Q: The target is a surface antigen domain-containing protein from Cupriavidus: MNRRYRILHALACSAAMLAGAMSAGPAVAYFDHYLGGTIVGTLTQDQLTALTDVFRRTLEQGADGARMPFRLPPDARERQVEGSFTPLQSRRDHGDRCRQLRSEFRRAGETEAWTGWYCKEKDGSWKSRKLPK

The starting binder is an antibody Fv, numbered sequentially along each chain: VH: EVQLVQSGAEVKKPGESLKISCKGSGYSLTSSTIGWVRQMPGKGLEWMGDIVINDSEAYYSEKFKVQVTISADKSISTAYLQWSSLKASDTAMYYCARQDFHVFQYLAYWGQGTLVTVSS VL: DIVMTQTPLSLSVTPGQPASISCRSSQSLLSSFGINMLHWYLQKPGQSPQLLIYEASNRYEGVPDRFSGSGSGTDFTLKISRVEAEDVGVYYCMQDLKLPYTFGQGTKVEIK

Backbone model:
């Protein structure tokens, strides 16, 4: 099954894990910025699981300005994905805890970097949110 | 081959504005983080801040936050460092640098530097 | 801000002899993933800085094996087993664990 099928059918063809487990869809919500041709958009399931753990730990426990490096398990082609998450600042939005996160990724001659806001929802998941500067 | 090419040396007077550039080549660097480092004459290295090229989101060291503007143009893989009103104390060499994420190393690739001289 | 302190600030070495440079940080540079976010650079005269050692102890590509790094937490050392003429310049330690990123003051290495 290719990554386009997985991305394009997140609601309809989500594996039982995505449909069932992703009632907590925090990984899918974070990564919907990384469609088609991005490092994040081409991760294996094991790589996505590892990334979601680092993402969640960083947003829950990371200090503002503290860089959280990570190395994801290699895929079937033994391509290592490395990177870091860095919280840049924190604030409240409509009572929710929100953090601006710098995400940096690298794989075999490719690099990606993004800055975005993520807010903790009532169910404990972190989701992207557009906040004014 | 990845290279960072900076704009040429500048001789300016106090009160003038200036914008210097750092252009990536070899591959598209639109998804890179580019940092700026100052070296005053005879002094060490100081990190000024950085920017994610793709979204133009900059972070500043507090020392430099109100003194310079860091910006980017992702369509040409270029980061900028800019002063609205130069002072003699801005005389320095300015480097841009980017990380090589393979080794979790910030500032693995450096530009050649831009010498900025501010004098009456 | 994490303060990075290098000693000595200047070092004059007979060619072929060893050199050792210390870097001490005001806070631990050991990340929550067990990686020391401490790096060493050399700036040769008239040149841009170049990476020598990353993550305290790993040589960057193309760096001779006479360079080695050690240490963890707050205390780090760069060693050159046999100093050569091409090793002249200013050595900096740098941390990228916590913003703002910071450098040591530099250690100037000269041949006597």
């Amino acid at each position: 099954m290719n990554r386009r099928y997985r991305i394009l059918h997140a609601l309809a063809c989500s594996a039982a894990m995505l449909a069932g487990a992703m009632s907590a869809g925090p990984a899918v919500a974070y990564f919907d910025h990384y469609l088609g041709g991005t490092i994040v958009g081409t991760l294996t399931q094991d790589q996505l699981t590892a990334l979601t753990d680092v993402f969640r730990r960083t947003l829950e426990q990371g200090a503002d300005g503290a860089r959280m490096p990570f190395r994801l398990p290699p895929d079937a082609r033994e391509r290592q994905v490395e990177g870091s998450f860095t919280p840049l600042q924190s604030r409240r939005d409509h009572g929710d805890r929100c953090r601006q996160l710098r995400s940096e990724f690298r794989r075999a001659g490719e690099t990606e970097a993004w800055t975005g806001w993520y807010c903790k929802e009532k169910d404990g998941s972190w989701k992207s949110r557009k906040l004014p500067k | 081959e990845v290279q960072l090419v900076q704009s040429g040396a500048e001789v300016k007077k106090p009160g003038e504005s200036l914008k210097i550039s750092c252009k990536g080549s070899g591959y598209s660097l639109t998804s890179s983080t580019i940092g700026w480092v100052r070296q005053m004459p005879g002094k060490g290295l100081e990190w000024m801040g950085d920017i994610v090229i793709n979204d133009s989101e900059a972070y500043y060291s507090e020392k430099f936050k109100v003194q310079v503007t860091i910006s980017a143009d992702k369509s040409i893989s270029t980061a900028y460092l800019q002063w609205s009103s130069l002072k003699a104390s801005d005389t320095a060499m300015y480097y841009c640098a980017r990380q090589d994420f393979h080794v979790f190393q910030y500032l693995a690739y450096w530009g050649q530097g831009t010498l900025v001289t501010v004098s009456s | 801000d994490i303060v990075m302190t290098q000693t000595p600030l200047s070092l004059s070495v007979t060619p072929g002899q060893p050199a050792s440079i210390s870097c001490r940080s005001s806070q631990s540079l050991l990340s929550s993933f067990g990686i020391n976010m401490l790096h060493w650079y050399l700036q040769k005269p008239g040149q841009s800085p170049q990476l020598l050692i990353y993550e305290a102890s790993n040589r960057y590509e193309g760096v001779p094996d006479r360079f080695s790094g050690s240490g963890s937490g707050t205390d780090f050392t760069l060693k050159i087993s046999r100093v050569e003429a091409e090793d002249v310049g200013v050595y900096y330690c740098m941390q990228d664990l916590k913003l703002p990123y910071t450098f040591g003051q530099g250690t100037k290495v000269e041949i006597k």

How does it sit?

A: VH lies against the target's strands, with salt bridges from VH D50 to target R102 and VH E57 to target K133. VL CDR-L1 surrounds target P69, while CDR-L3 follows the target loop from G65 to R67. All structures and effects here are computed by comparing predicted interfaces, and none is measured.

Q: What happens with VH F101S and VL L97Q?

A: VH F101 touches target T111 and hydrogen-bonds through its backbone to R106; VL L97 pairs backbones with target R67. Predicted affinity increases, and this mutant becomes the parent sequence. VH S101 meets target G109 and E110, while VL Q97 keeps the backbone bond. Serine may fit that turn better, though neither replacement is isolated.

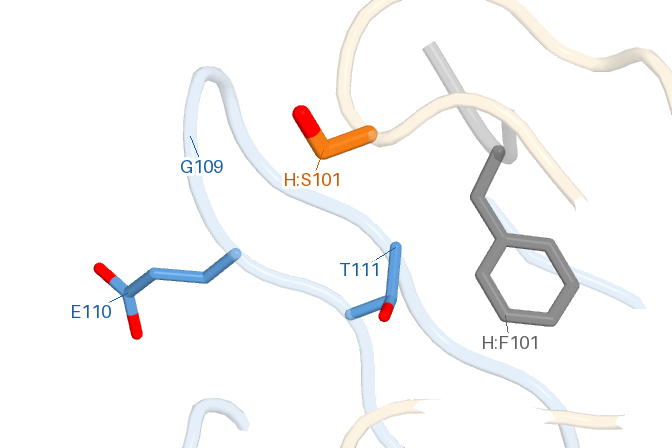
VH F101S near target G109, E110 and T111, with the old binder overlaid on the new pose (old side chain gray, new orange, target blue). Dashes in these pictures mark polar contacts in a single prediction; the discussion ignores those that don't recur across predictions.

Q: And VH S101F with VL L99E?

A: VH S101 rests against target G109 and E110, and VL L99 pairs backbones with target G65. Predicted affinity decreases sharply. No reliable pose emerges, so contacts cannot explain the loss.

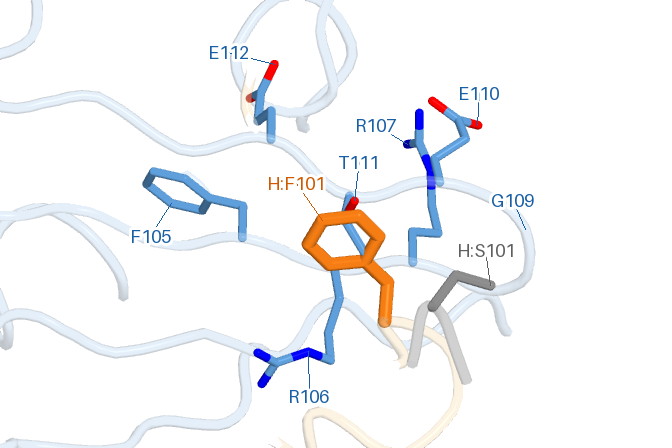
VH S101F overlaid on the earlier pose, near target R106, G109 and T111.

Q: What about VH A58D with VL K98R?

A: VH A58 grazes target R102, as VL K98 does target D64 to A66. Predicted affinity is essentially unchanged, so the parent sequence stays. VH D58 forms a salt bridge with target K133, and VL R98 contacts target G65 and A66. Losses elsewhere, including a hydrogen bond from VH D55 to target T115, may offset these gains.

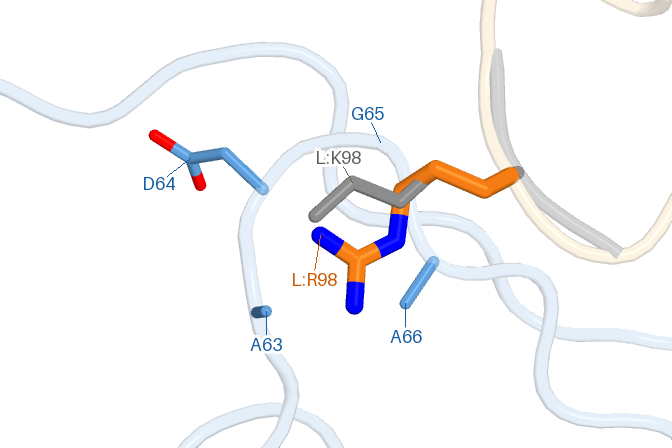
VL K98R beside target D64, G65 and A66.

Q: How do VH D50Y and VL Y101I fare?

A: VH D50 pairs with target R102, and VL Y101 just reaches target R67. The pair is predicted to destabilize the complex severely. The new pose is uncertain, but exchanging an arginine's charged partner for a bulky ring is a plausible cause.

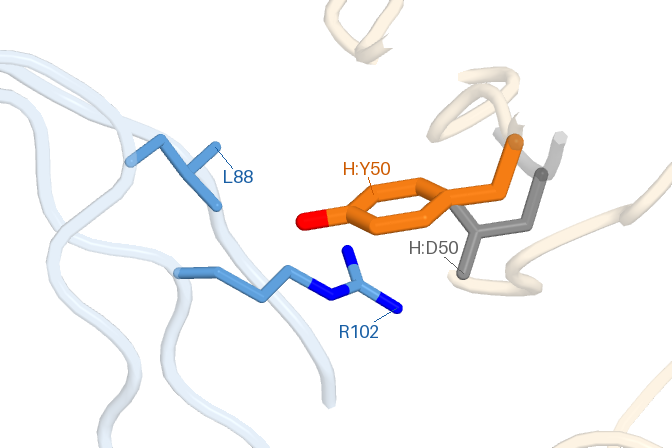
VH D50Y with target L88 and R102.

Q: And VL M37F with VL Q97F?

A: VL M37 lies against target R67 and P69, and VL Q97 bonds to that arginine's backbone. Predicted binding holds level, and neither replacement is kept. Both phenylalanines preserve those contacts. Target R67 gains hydrogen bonds but loses its salt bridge to VL D96, perhaps an even trade.

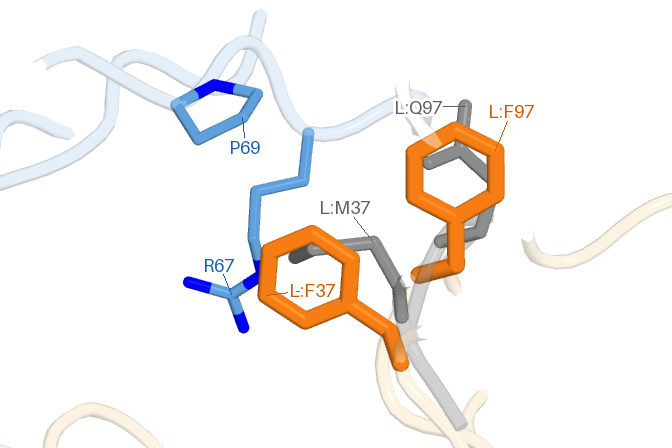
VL M37F and Q97F around target R67 and P69.

Q: What do VH S32W and VL Q97L do?

A: VH S32 skims target T111, and VL Q97 pairs with the backbone of target R67. This mutant is predicted to impair binding. The tryptophan makes little more contact and the leucine keeps the backbone bond, so the contacts offer no clear reason.

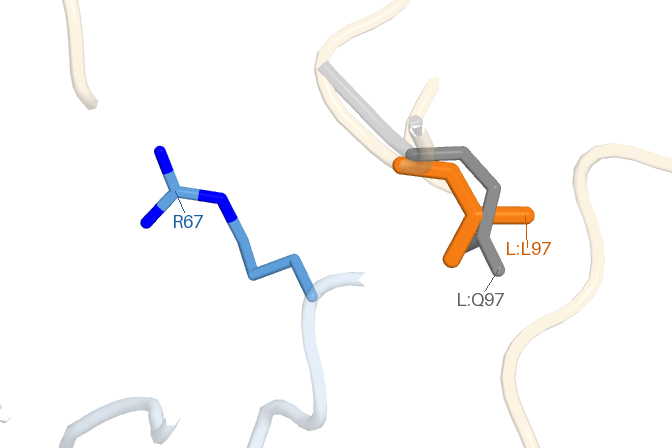
VL Q97L beside target R67.

Q: What about VH S101Q with VL F33L?

A: VH S101 contacts target G109 and E110; VL F33 spans target V54, R57, M68 and P69. Predicted affinity stays about the same, and the parent sequence stands. VH Q101 retains only target G109, while VL L33 shifts to target P69 and F70, apparently exchanging contacts without net benefit.

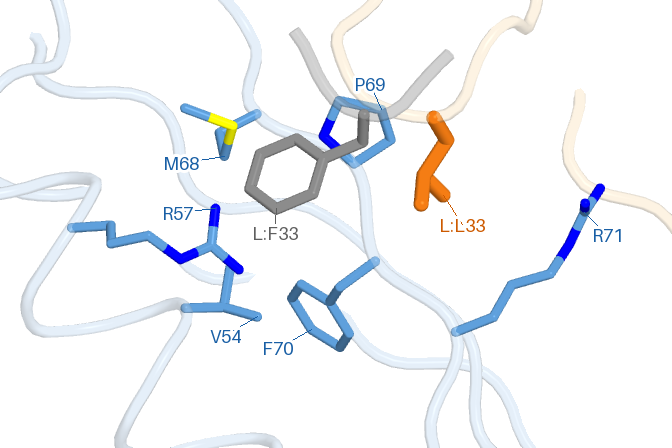
VL F33L among target V54, R57, P69 and F70.

Q: And VH V103W with VH F104N?

A: VH V103 brushes target E82 and R106, while VH F104 covers target E82 to S84 and R106. These replacements are predicted to destabilize the complex. The tryptophan remains peripheral. VH N104 hydrogen-bonds to target E82 and R106 but leaves G83 and S84, suggesting that polar bonds substitute poorly for a ring covering the strand.

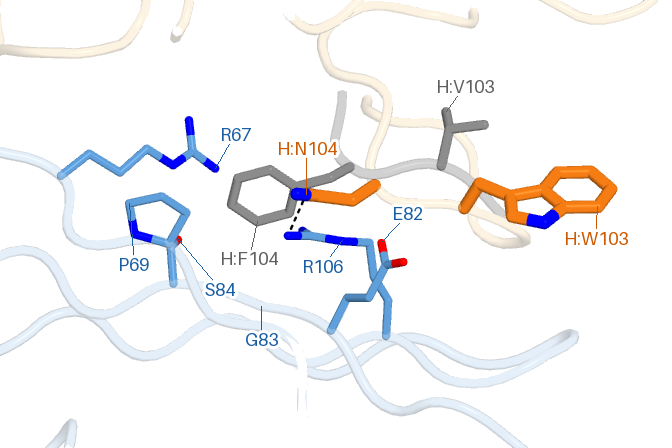
VH V103W and F104N near target E82, G83, S84 and R106.

Q: How about VL S31A with VL F33L?

A: Both original residues touch target P69, and VL F33 also reaches target V54, R57 and M68. The mutant is predicted to improve binding and becomes the parent sequence. VL A31 stays on the proline, VL L33 lies along target P69 to R71, and VL S32 gains a hydrogen bond to the proline's backbone. Since the leucine gave no gain alongside VH S101Q, alanine may help by offering proline a nonpolar neighbor, or that glutamine may have masked a benefit.

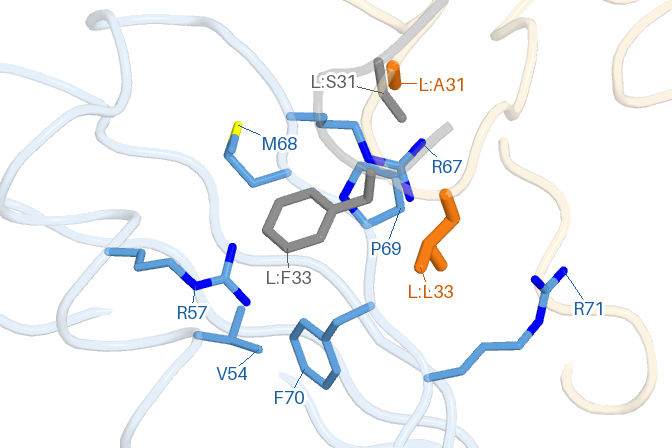
VL S31A and F33L around target P69, F70 and R71.

Q: What follows from VL S32D with VL M37F?

A: VL S32 has that bond to target P69, and VL M37 now contacts only target R67. Predicted affinity increases, so both replacements join the parent sequence. VL D32 trades the bond for contact with target M68 and P69, and VL F37 spans target R67 and P69. CDR-L3 gains hydrogen bonds to the arginine. The ring, earlier part of a neutral pair, may suit the altered CDR-L1, or the aspartate may supply the gain.

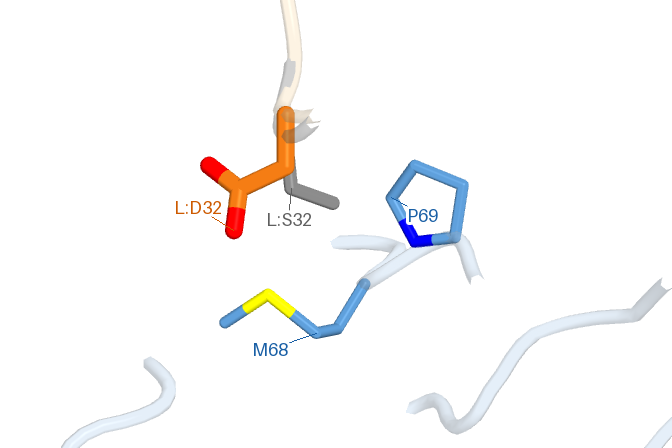
VL S32D beside target M68 and P69.

Q: And VH V103Y with VL L99H?

A: VH V103 hardly reaches target R106; VL L99 nestles against target G65, backbone bonded to backbone. Predicted affinity decreases. VH Y103 adds a backbone hydrogen bond to target R106, and VL H99 adds target L88. However, VH contacts with target T115 and E110 thin out, possibly because the larger residues shift the fit.

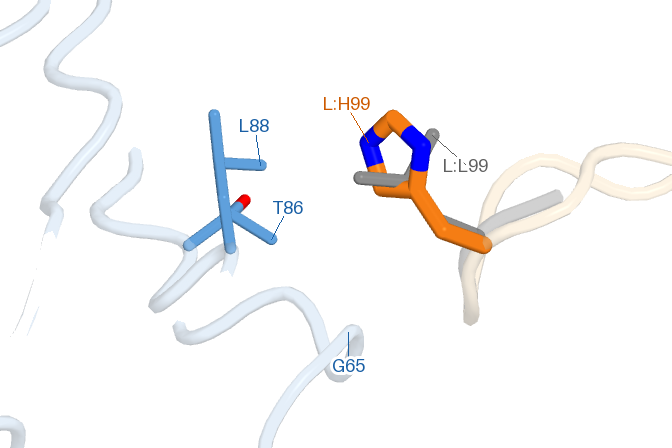
VL L99H with target G65, T86 and L88.

Q: What about VH N54S with VL L99N?

A: VH N54 leans on target W114, and VL L99 on target G65. Together the replacements are predicted to impair binding greatly. VH S54 loses the tryptophan, and VL N99 keeps only its backbone bond. Lost packing on both chains is the likely cost.

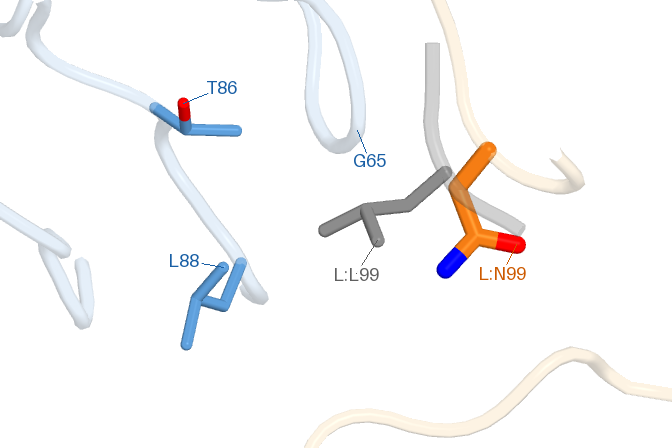
VL L99N near target G65, T86 and L88.

Q: How do VL L33V and VL D96W behave?

A: VL L33 covers target P69 to R71, and VL D96 forms a salt bridge with target R67. The mutant is predicted to destabilize the complex. Valine reaches only the proline, while tryptophan touches the arginine but cannot balance its charge. Either loss could matter.

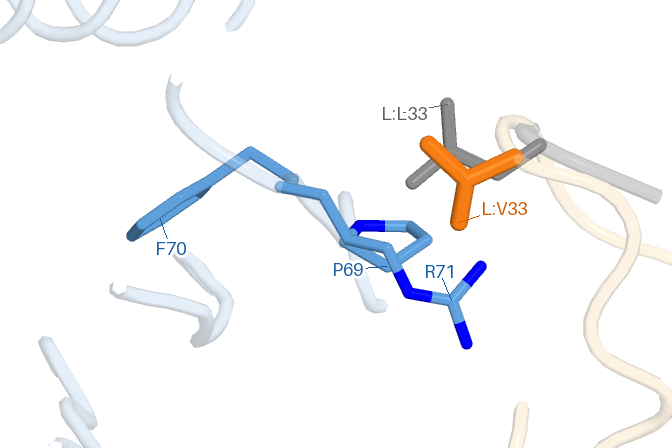
VL L33V beside target P69, F70 and R71.

Q: And VL F37S with VL Q97W?

A: VL F37 contacts target R67 and P69, and VL Q97 holds the arginine's backbone through both main chain and side chain. There is a large decrease in predicted affinity. VL S37 hydrogen-bonds to target R67 but leaves P69, and VL W97 rests on the arginine without the side-chain bond. Neighboring CDR-L1 contacts also go, suggesting that the whole patch loosens.

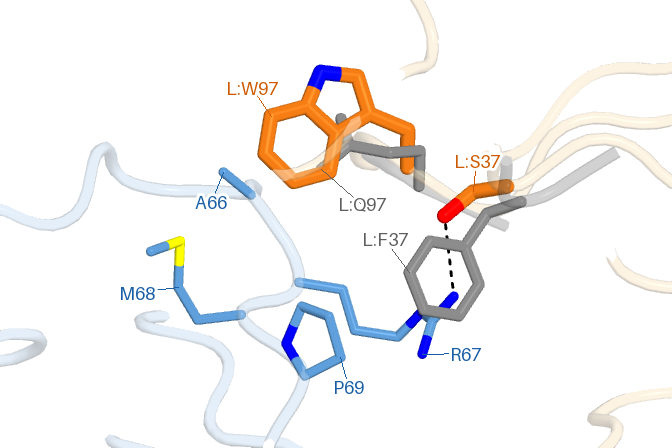
VL F37S and Q97W around target A66 to P69.

Q: What about VH S101T with VL Q97L?

A: VH S101 touches target E110 and hydrogen-bonds to the backbone of G109, as VL Q97 does to that of target R67. Predicted affinity barely moves, and the parent sequence stays. Both side-chain bonds disappear, but VH T101 contacts target G109 and T111, and VL L97 keeps its backbone pairing. Those side-chain bonds thus seem dispensable, and VH S32W looks the likelier cause of the earlier loss with VL Q97L.

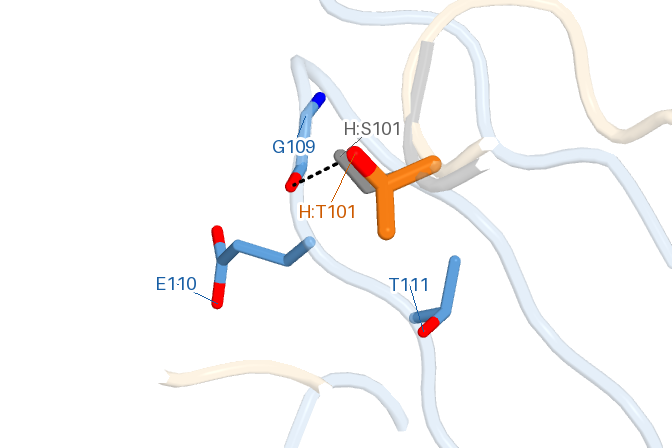
VH S101T with target G109, E110 and T111.

Q: Which design is best overall?

A: The one carrying VH F101S and VL S31A, S32D, F33L, M37F and L97Q, with a confidently modelled interface and far higher predicted affinity than the start: VH: EVQLVQSGAEVKKPGESLKISCKGSGYSLTSSTIGWVRQMPGKGLEWMGDIVINDSEAYYSEKFKVQVTISADKSISTAYLQWSSLKASDTAMYYCARQDSHVFQYLAYWGQGTLVTVSS VL: DIVMTQTPLSLSVTPGQPASISCRSSQSLLADLGINFLHWYLQKPGQSPQLLIYEASNRYEGVPDRFSGSGSGTDFTLKISRVEAEDVGVYYCMQDQKLPYTFGQGTKVEIK

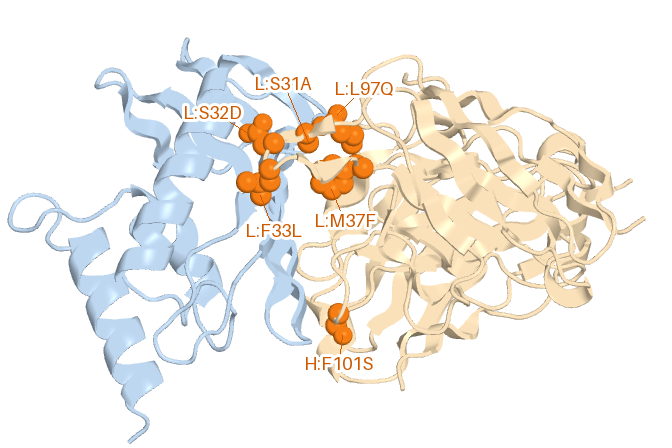
The final complex, with the target pale blue, the binder pale orange and changed side chains as orange spheres.

Q: What does this target want from a binder?

A: The predictions favor nonpolar cover around target P69, from VL A31, L33, I35 and F37, with VL D32 alongside. They also favor acidic partners for basic target residues: VL D96 for R67, VH D50 for R102 and VH E57 for K133.

Backbone bonds from VL 97 and 99 hold the target loop. VL 97 accepts glutamine, leucine or phenylalanine, whereas VL 99 fares best as leucine. In VH, the predictions favor a modest polar residue at 101, a ring at 104 and asparagine at 54.

They argue against replacing the paired acids with aromatics, putting polar residues at VL 37 or 99, or adding bulk at VH 32 or 103. Because the replacements come in pairs, each single-position preference remains an inference.